Scientist: The target is a DUF2442 domain-containing protein from Verrucomicrobiae, possibly just one domain of it: MSTLIDKPKSASYSEGYVSIVMESGTDHRFPADQNPRLARGTDRQRKNIVISPFGVHWPDLDEDLSIAGIVRGDFGQFQKPNP

The starting binder is a nanobody: QVQLQESGGGLVQAGGSLRLSCAASGSRNKIREAGWYRQAPGKEREFVAGIGKRGNPNYADSVKGRFTISRDNDTVYLQMNSLKPEDTAVYYCAAFKVVSGVDIELEEYWGQGTQVTVSS

Here is the predicted structure of the unmutated complex.
Amino acid sequence: MSTLIDKPKSASYSEGYVSIVMESGTDHRFPADQNPRLARGTDRQRKNIVISPFGVHWPDLDEDLSIAGIVRGDFGQFQKPNP
Amino acid sequence: QVQLQESGGGLVQAGGSLRLSCAASGSRNKIREAGWYRQAPGKEREFVAGIGKRGNPNYADSVKGRFTISRDNDTVYLQMNSLKPEDTAVYYCAAFKVVSGVDIELEEYWGQGTQVTVSS
């Protein structure tokens, strides 16, 4: 029996929003400007999205969001202080 | 070419602990995600734990609270506490690298596996 967590099926950026469709059919949507790295990018860079078993990635912006975080409402808006 | 080397497997009594390590070579700090999967004899490979580049962990329900995944650059660790006989399996490290271009795709890399055996 294969027991994988619910993983992304597709991801897109349009009109200021990131949309993620899970294999289960559940959707997640958030404004890109809540995420500092996405906010500083161009539309082309925000549209360049790669999905993986555990997350969603913007290689041109060096940004990665985990599915676990997205489900809990963490879209990268909680920056940690750099020591 | 990314190559993954697992270590830390072995035989342990139920209730015991093991720490698995997965060292990636040739990755040049470009691994976006890495994780652990396991496969017991006669069963399908199943997800155990995954971790992203920012250190965000994901766990299968069956190991939540007992296992902890962590990452130091391109080395990934799995601390396994309160081990049960049901955790007996070959544990595989996996790493996922983004390939850019017209068709952006995810490359998968797998280690050869390390045996974990939990005796009752």
């Amino acid at each position: 029996m294969s027991t994988l967590i619910d993983k992304p099926k597709s991801a897109s950026y349009s009109e200021g929003y990131v949309s993620i469709v899970m294999e289960s059919g559940t959707d997640h949507r958030f404004p890109a400007d809540q995420n500092p790295r996405l906010a500083r990018g161009t539309d082309r860079q925000r549209k360049n999205i790669v999905i993986s078993p555990f997350g969603v990635h913007w290689p041109d912006l060096d940004e990665d969001l985990s599915i676990a975080g997205i489900v809990r409402g963490d879209f990268g808006q909680f920056q940690k202080p750099n020591p | 070419q990314v190559q993954l080397q697992e270590s830390g497997g072995g035989l342990v009594q139920a209730g015991g602990s093991l720490r698995l390590s997965c060292a990636a070579s040739g990755s040049r700090n470009k691994i976006r995600e890495a994780g652990w999967y396991r496969q017991a004899p006669g069963k399908e490979r199943e997800f155990v734990a995954g971790i992203g580049k920012r250190g965000n962990p994901n766990y299968a329900d069956s190991v939540k609270g007992r296992f902890t995944i962590s990452r130091d650059n391109d080395t990934v660790y799995l601390q396994m506490n309160s081990l049960k006989p049901e955790d007996t399996a070959v544990y595989y490290c996996a790493a996922f690298k983004v390939v850019s271009g017209v068709d952006i795709e995810l490359e998968e890399y797998w280690g050869q596996g390390t045996q974990v055996t939990v005796s009752s």

Where does it sit?

Colleague: On target strands and loops spanning roughly N48 to S66, including hydrophobic V50 and F54 and an acidic stretch, D62, E63 and D64. Numbering is sequential along each chain, with no antibody scheme. Every structure and outcome here is computed, with nothing measured in a lab.

Scientist: In the model, does the binder swap K to Y at position 53 tighten or loosen the complex?

Colleague: It loosens the modelled complex. This CDR2 lysine grazes target D62 and D64, and the tyrosine variant has no reliable placement. Positive charge may matter there. The starting design remains the reference, the best so far, on which each trial builds.

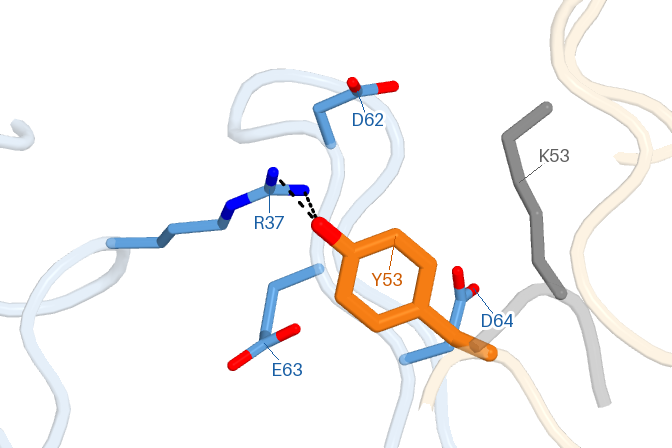
K to Y at position 53, old side chain gray and new orange, with target R37, D62, E63 and D64 in blue. Here and below, any dashes link polar atoms that lie close in one sampled model; the discussion ignores those that don't recur across predictions.

Scientist: Does R to Y at position 32, with G to E at position 50, weaken or strengthen binding?

Colleague: It weakens predicted binding. Binder R32, in CDR1, forms salt bridges with target D62 and D64, while binder G50, in CDR2, brushes target F54. The variant's pose is uncertain, and either swap could be responsible.

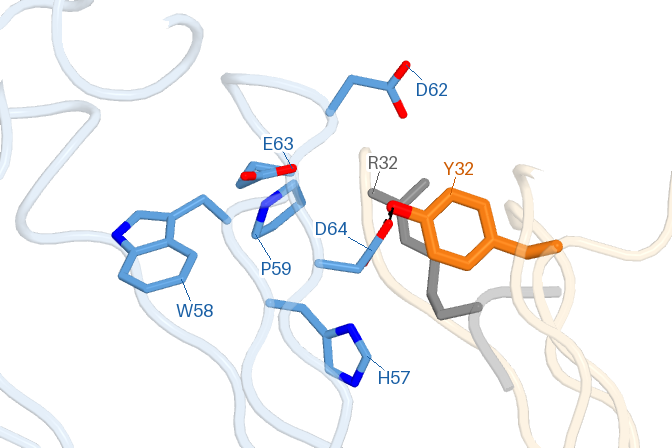
R to Y at position 32, with target H57, D62 and D64.

Scientist: Rate R to G at position 32 plus E to Q at position 33 as positive, negative or null for affinity.

Colleague: Negative, the prediction says. Binder E33, in CDR1, hydrogen-bonds to target S52, H57 and the backbone of F54 and G55. Glutamine could disturb that network, and glycine cannot make arginine's salt bridges, but no dependable pose emerges.

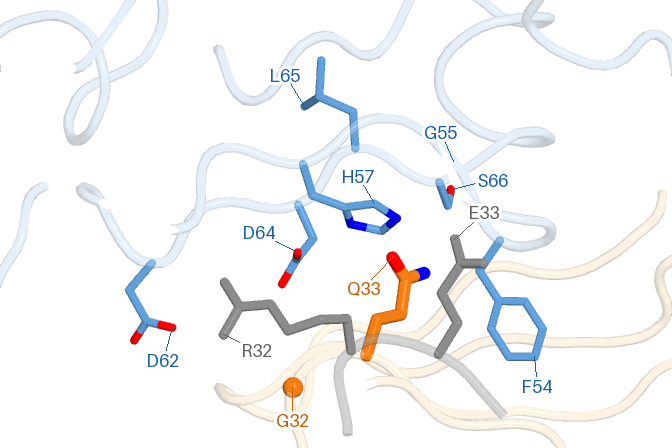
R to G at position 32 and E to Q at position 33, with target H57, D62 and D64.

Scientist: Up, down or flat for R to N at position 32 with E to V at position 33?

Colleague: Predicted binding goes down, and the placement is unresolved. Asparagine lacks the charge for salt bridges, and valine's side chain cannot hydrogen-bond, so both may contribute.

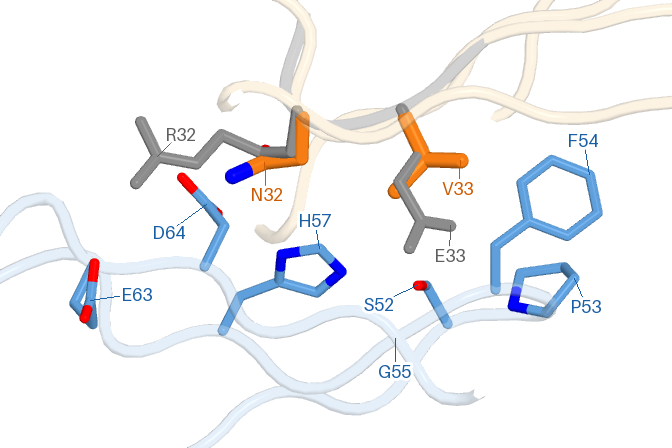
R to N at position 32 and E to V at position 33, overlaid on the reference pose with target S52, H57 and D64.

Scientist: Does G to N at position 50, with I to S at position 104, tighten or loosen the complex?

Colleague: Neither; the modelled complex holds about as well, so the reference stays. Binder N50 rests against target F54, and S104, in CDR3, trades isoleucine's contact with target V50 for a hydrogen bond to N48 and contact with P59. The pose shifts and binder E33 loses hydrogen bonds, perhaps cancelling the gains.

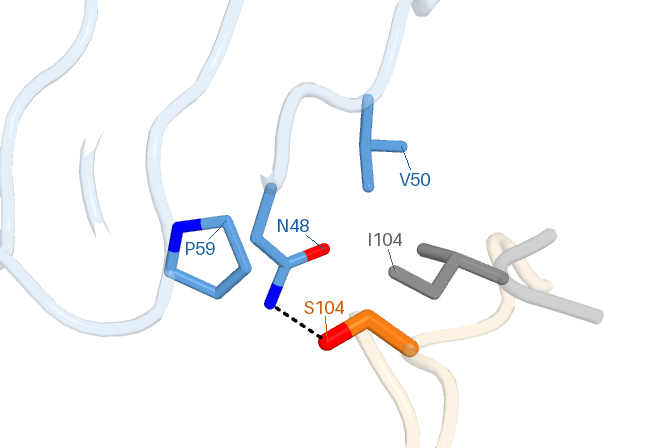
I to S at position 104, with target N48, V50 and P59.

Scientist: Does G to Y at position 35 weaken or strengthen binding?

Colleague: It weakens it in the model, leaving no clear pose. This CDR1 glycine just reaches target F54, so there may be no room for a ring.

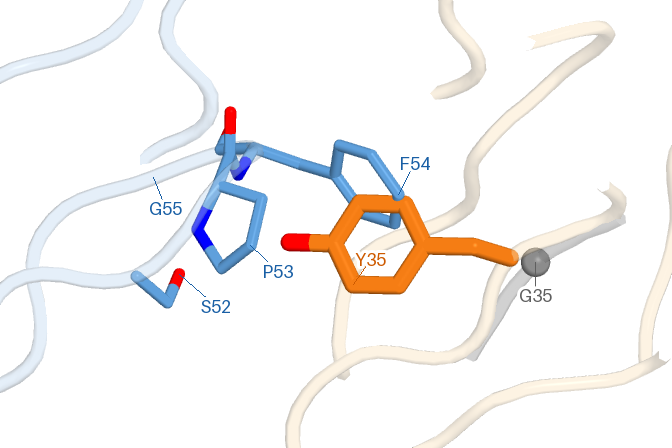
G to Y at position 35, overlaid on the reference pose with target P53 and F54.

Scientist: How would you rate E to S at position 33 with N to P at position 58?

Colleague: Negative for predicted affinity, with no settled placement. Serine may be too short for glutamate's hydrogen bonds. Proline replaces a CDR2 asparagine lying against target A68 and could distort the backbone.

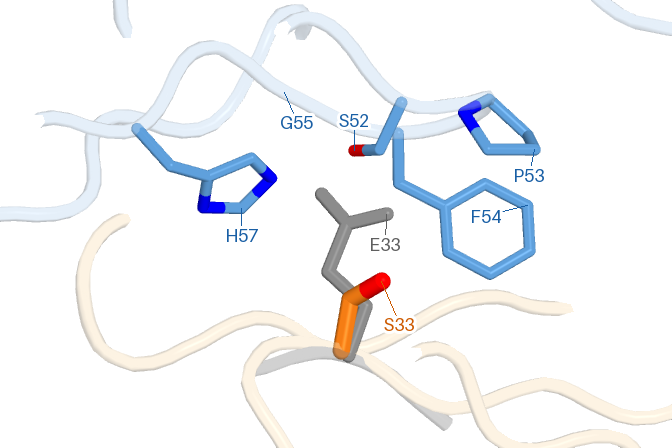
E to S at position 33, overlaid on the reference pose with target S52, F54 and H57.

Scientist: Up, down or flat for R to G at position 54?

Colleague: Down, as computed. This CDR2 arginine forms a salt bridge with target E63, and the glycine variant cannot be placed reliably. That suggests the acidic stretch needs a positive partner here.

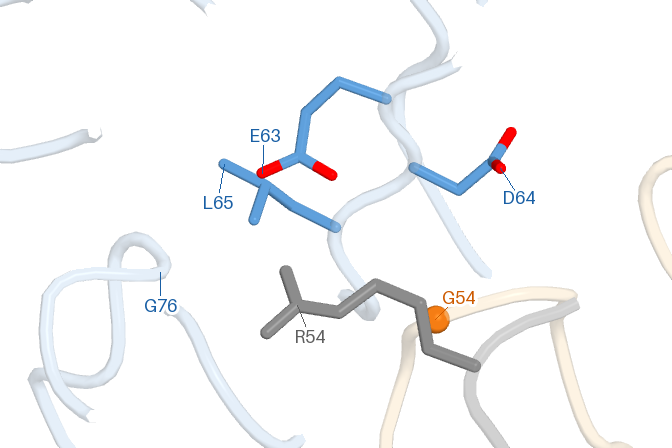
R to G at position 54, overlaid on the reference pose with target E63 and D64.

Scientist: Does G to L at position 52, with L to V at position 106, tighten or loosen the complex?

Colleague: It tightens the modelled complex, and both swaps enter the reference. Where glycine had no steady contact, L52 in CDR2 lies against target D64, L65 and S66. In CDR3, V106 keeps leucine's contacts with target V50 and S52. Filling empty space is a plausible explanation, though neither swap is isolated.

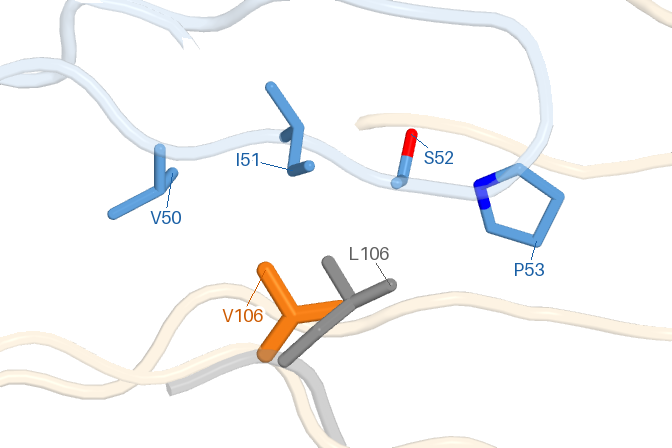
L to V at position 106, with target V50 and S52.

Scientist: Does E to Q at position 33, with L to F at position 52, weaken or strengthen binding?

Colleague: It greatly weakens predicted binding, and no trustworthy pose remains. Glutamine may upset the hydrogen bonds to target S52, F54 and G55, or phenylalanine may overfill leucine's space.

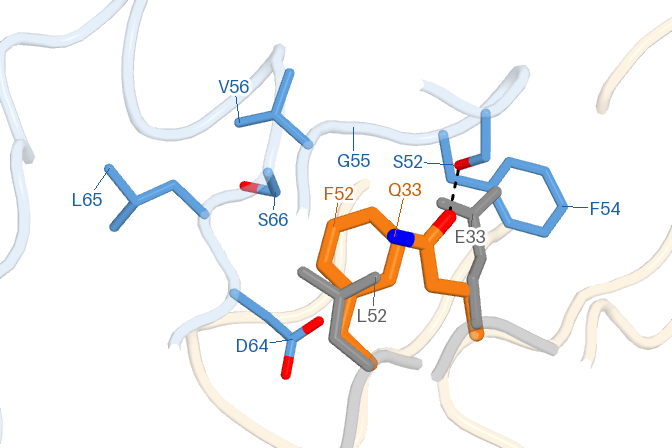
E to Q at position 33 and L to F at position 52, with target S52, F54, D64 and L65.

Scientist: Is I to T at position 104 positive, negative or null?

Colleague: Positive for predicted affinity, so it joins the reference. Isoleucine touches target N48, V50 and P59. Threonine keeps the V50 contact and hydrogen-bonds to N48, while binder L52 gains contact with target G55. A methyl beside a hydroxyl seems to suit this partly polar patch.

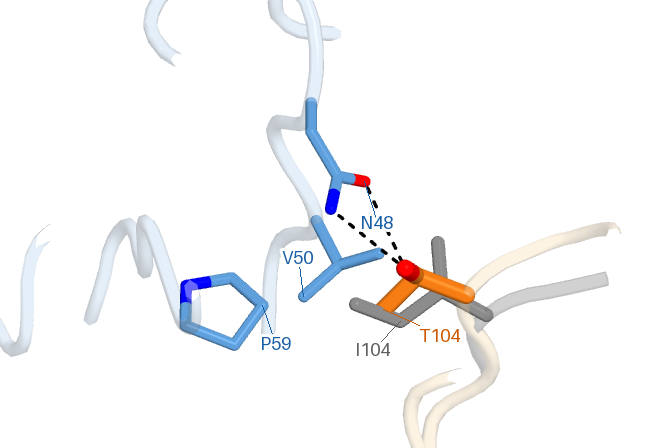
I to T at position 104, with target N48, V50 and P59.

Scientist: Up, down or flat for K to F at position 53?

Colleague: Far down in the model. The reference's lysine now forms a salt bridge with target D62, whereas phenylalanine only skims D62 and D64. Binder R54 also switches its salt bridge from target E63 to D62. As with tyrosine, a ring appears to be no substitute for charge.

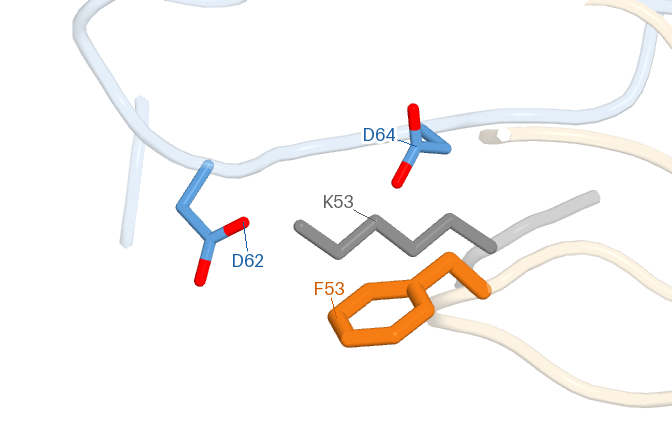
K to F at position 53, with target D62 and D64.

Scientist: Does R to Y at position 32, with E to Y at position 33, tighten or loosen the complex?

Colleague: It loosens the modelled complex sharply, leaving the pose undetermined. The salt bridges to target D62 and D64 and the hydrogen bonds around S52 probably cannot be replaced by bulky, neutral rings.

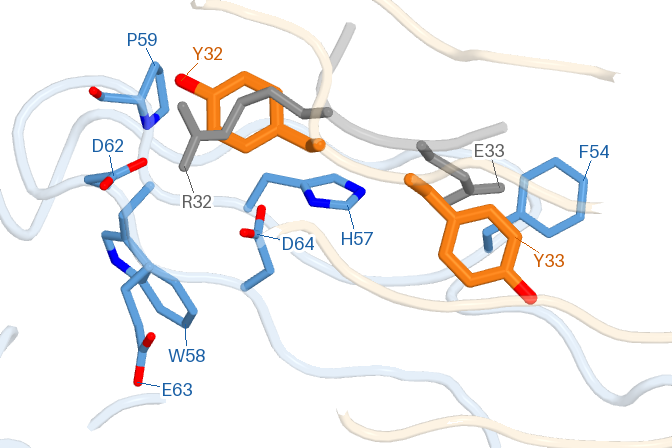
R to Y at position 32 and E to Y at position 33, with target F54, D62 and D64.

Scientist: Does E to D at position 33, with E to R at position 105, weaken or strengthen binding?

Colleague: It weakens computed binding. The shorter aspartate bonds to target S52, H57 and the F54 backbone but misses G55, and binder L52 loses target G55 and L65. In CDR3, R105 grazes target V50, where glutamate had no steady contact. Shorter reach might explain it, but the swaps come together.

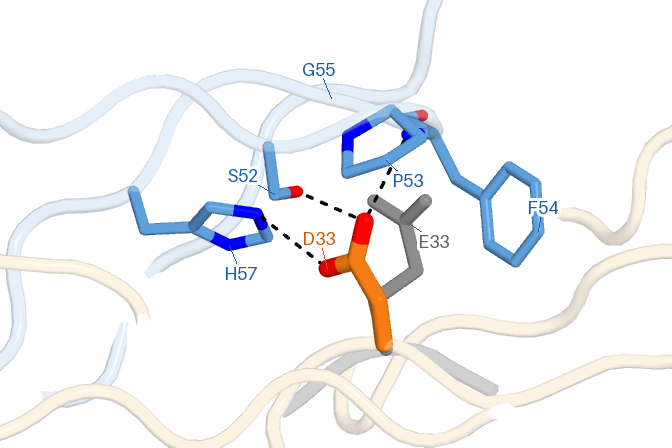
E to D at position 33, with target S52, F54, G55 and H57.

Scientist: Rate R to Y at position 54 with V to P at position 98.

Colleague: Strongly negative for predicted affinity. Tyrosine replaces a like-charge approach to target R37 with a hydrogen bond, but gives up the E63 salt bridge. Proline, in CDR3, keeps valine's contacts with target V50 and H57 but loses P59. The pose shifts and binder R32 loses packing, so the cost may be spread out.

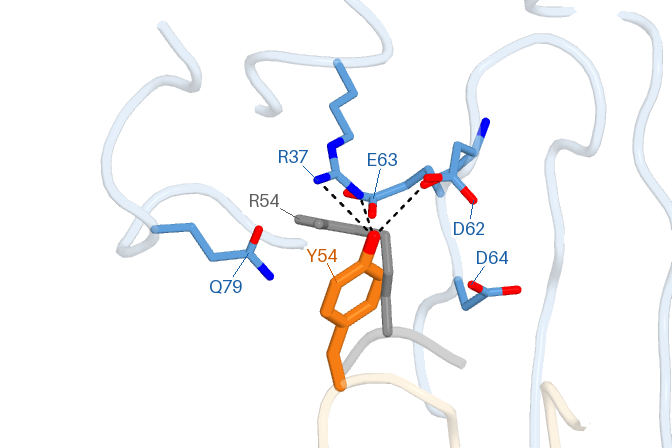
R to Y at position 54, with target R37, D62, E63 and D64.

Scientist: Up, down or flat for T to Y at position 104?

Colleague: Down, by prediction. Tyrosine lies across target N48, V50 and P59 and hydrogen-bonds to D60. However, threonine's bond to N48 disappears and binder V98 loses target H57, which may outweigh the extra coverage.

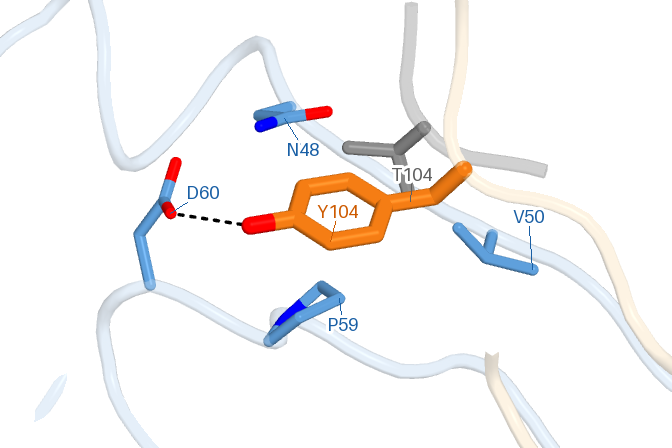
T to Y at position 104, with target N48, V50, P59 and D60.

Scientist: Does F to Y at position 96, with E to R at position 105, tighten or loosen the complex?

Colleague: It tightens the modelled complex, and both swaps are kept. Y96, in CDR3, meets target S52 and P53 just as phenylalanine does, and binder R105 only brushes target V50. The contacts don't explain the gain.

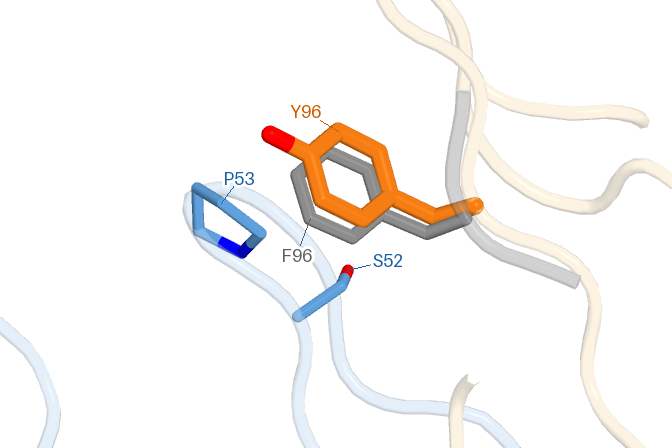
F to Y at position 96, with target S52 and P53.

Scientist: Which design is best overall?

Colleague: This latest reference: QVQLQESGGGLVQAGGSLRLSCAASGSRNKIREAGWYRQAPGKEREFVAGILKRGNPNYADSVKGRFTISRDNDTVYLQMNSLKPEDTAVYYCAAYKVVSGVDTRVEEYWGQGTQVTVSS

It carries G to L at position 52, F to Y at position 96, I to T at position 104, E to R at position 105 and L to V at position 106. It is predicted to be far better than the start, with moderate confidence in its interface.

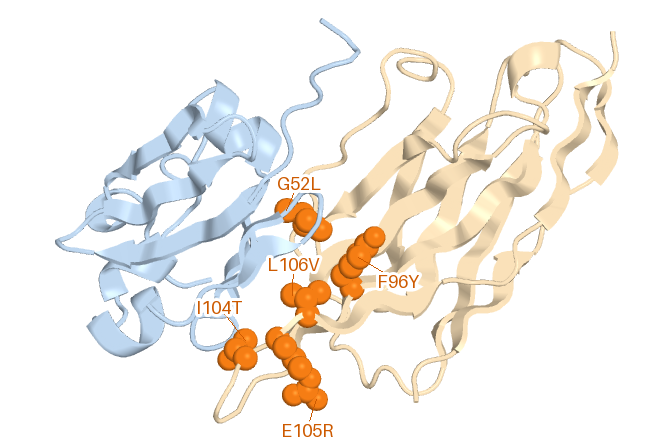
The final complex, target pale blue and binder pale orange, with side chains that differ from the start as orange spheres.

Scientist: What does this target want from a binder?

Colleague: The predictions favor positive side chains at binder positions 32, 53 and 54, facing the target's acidic stretch, and glutamate at 33 to bond with target S52 and the F54 and G55 backbone. The evidence for 32 and 33 comes only from paired swaps.

Around that core, they favor leucine at 52 against target D64 to S66, an aromatic at 96 against target P53, valines at 98 and 106 against target V50, and threonine at 104 to reach both target N48 and V50. They argue against removing the core charges, replacing binder E33, or putting bulky rings at binder positions 35, 53 and 104.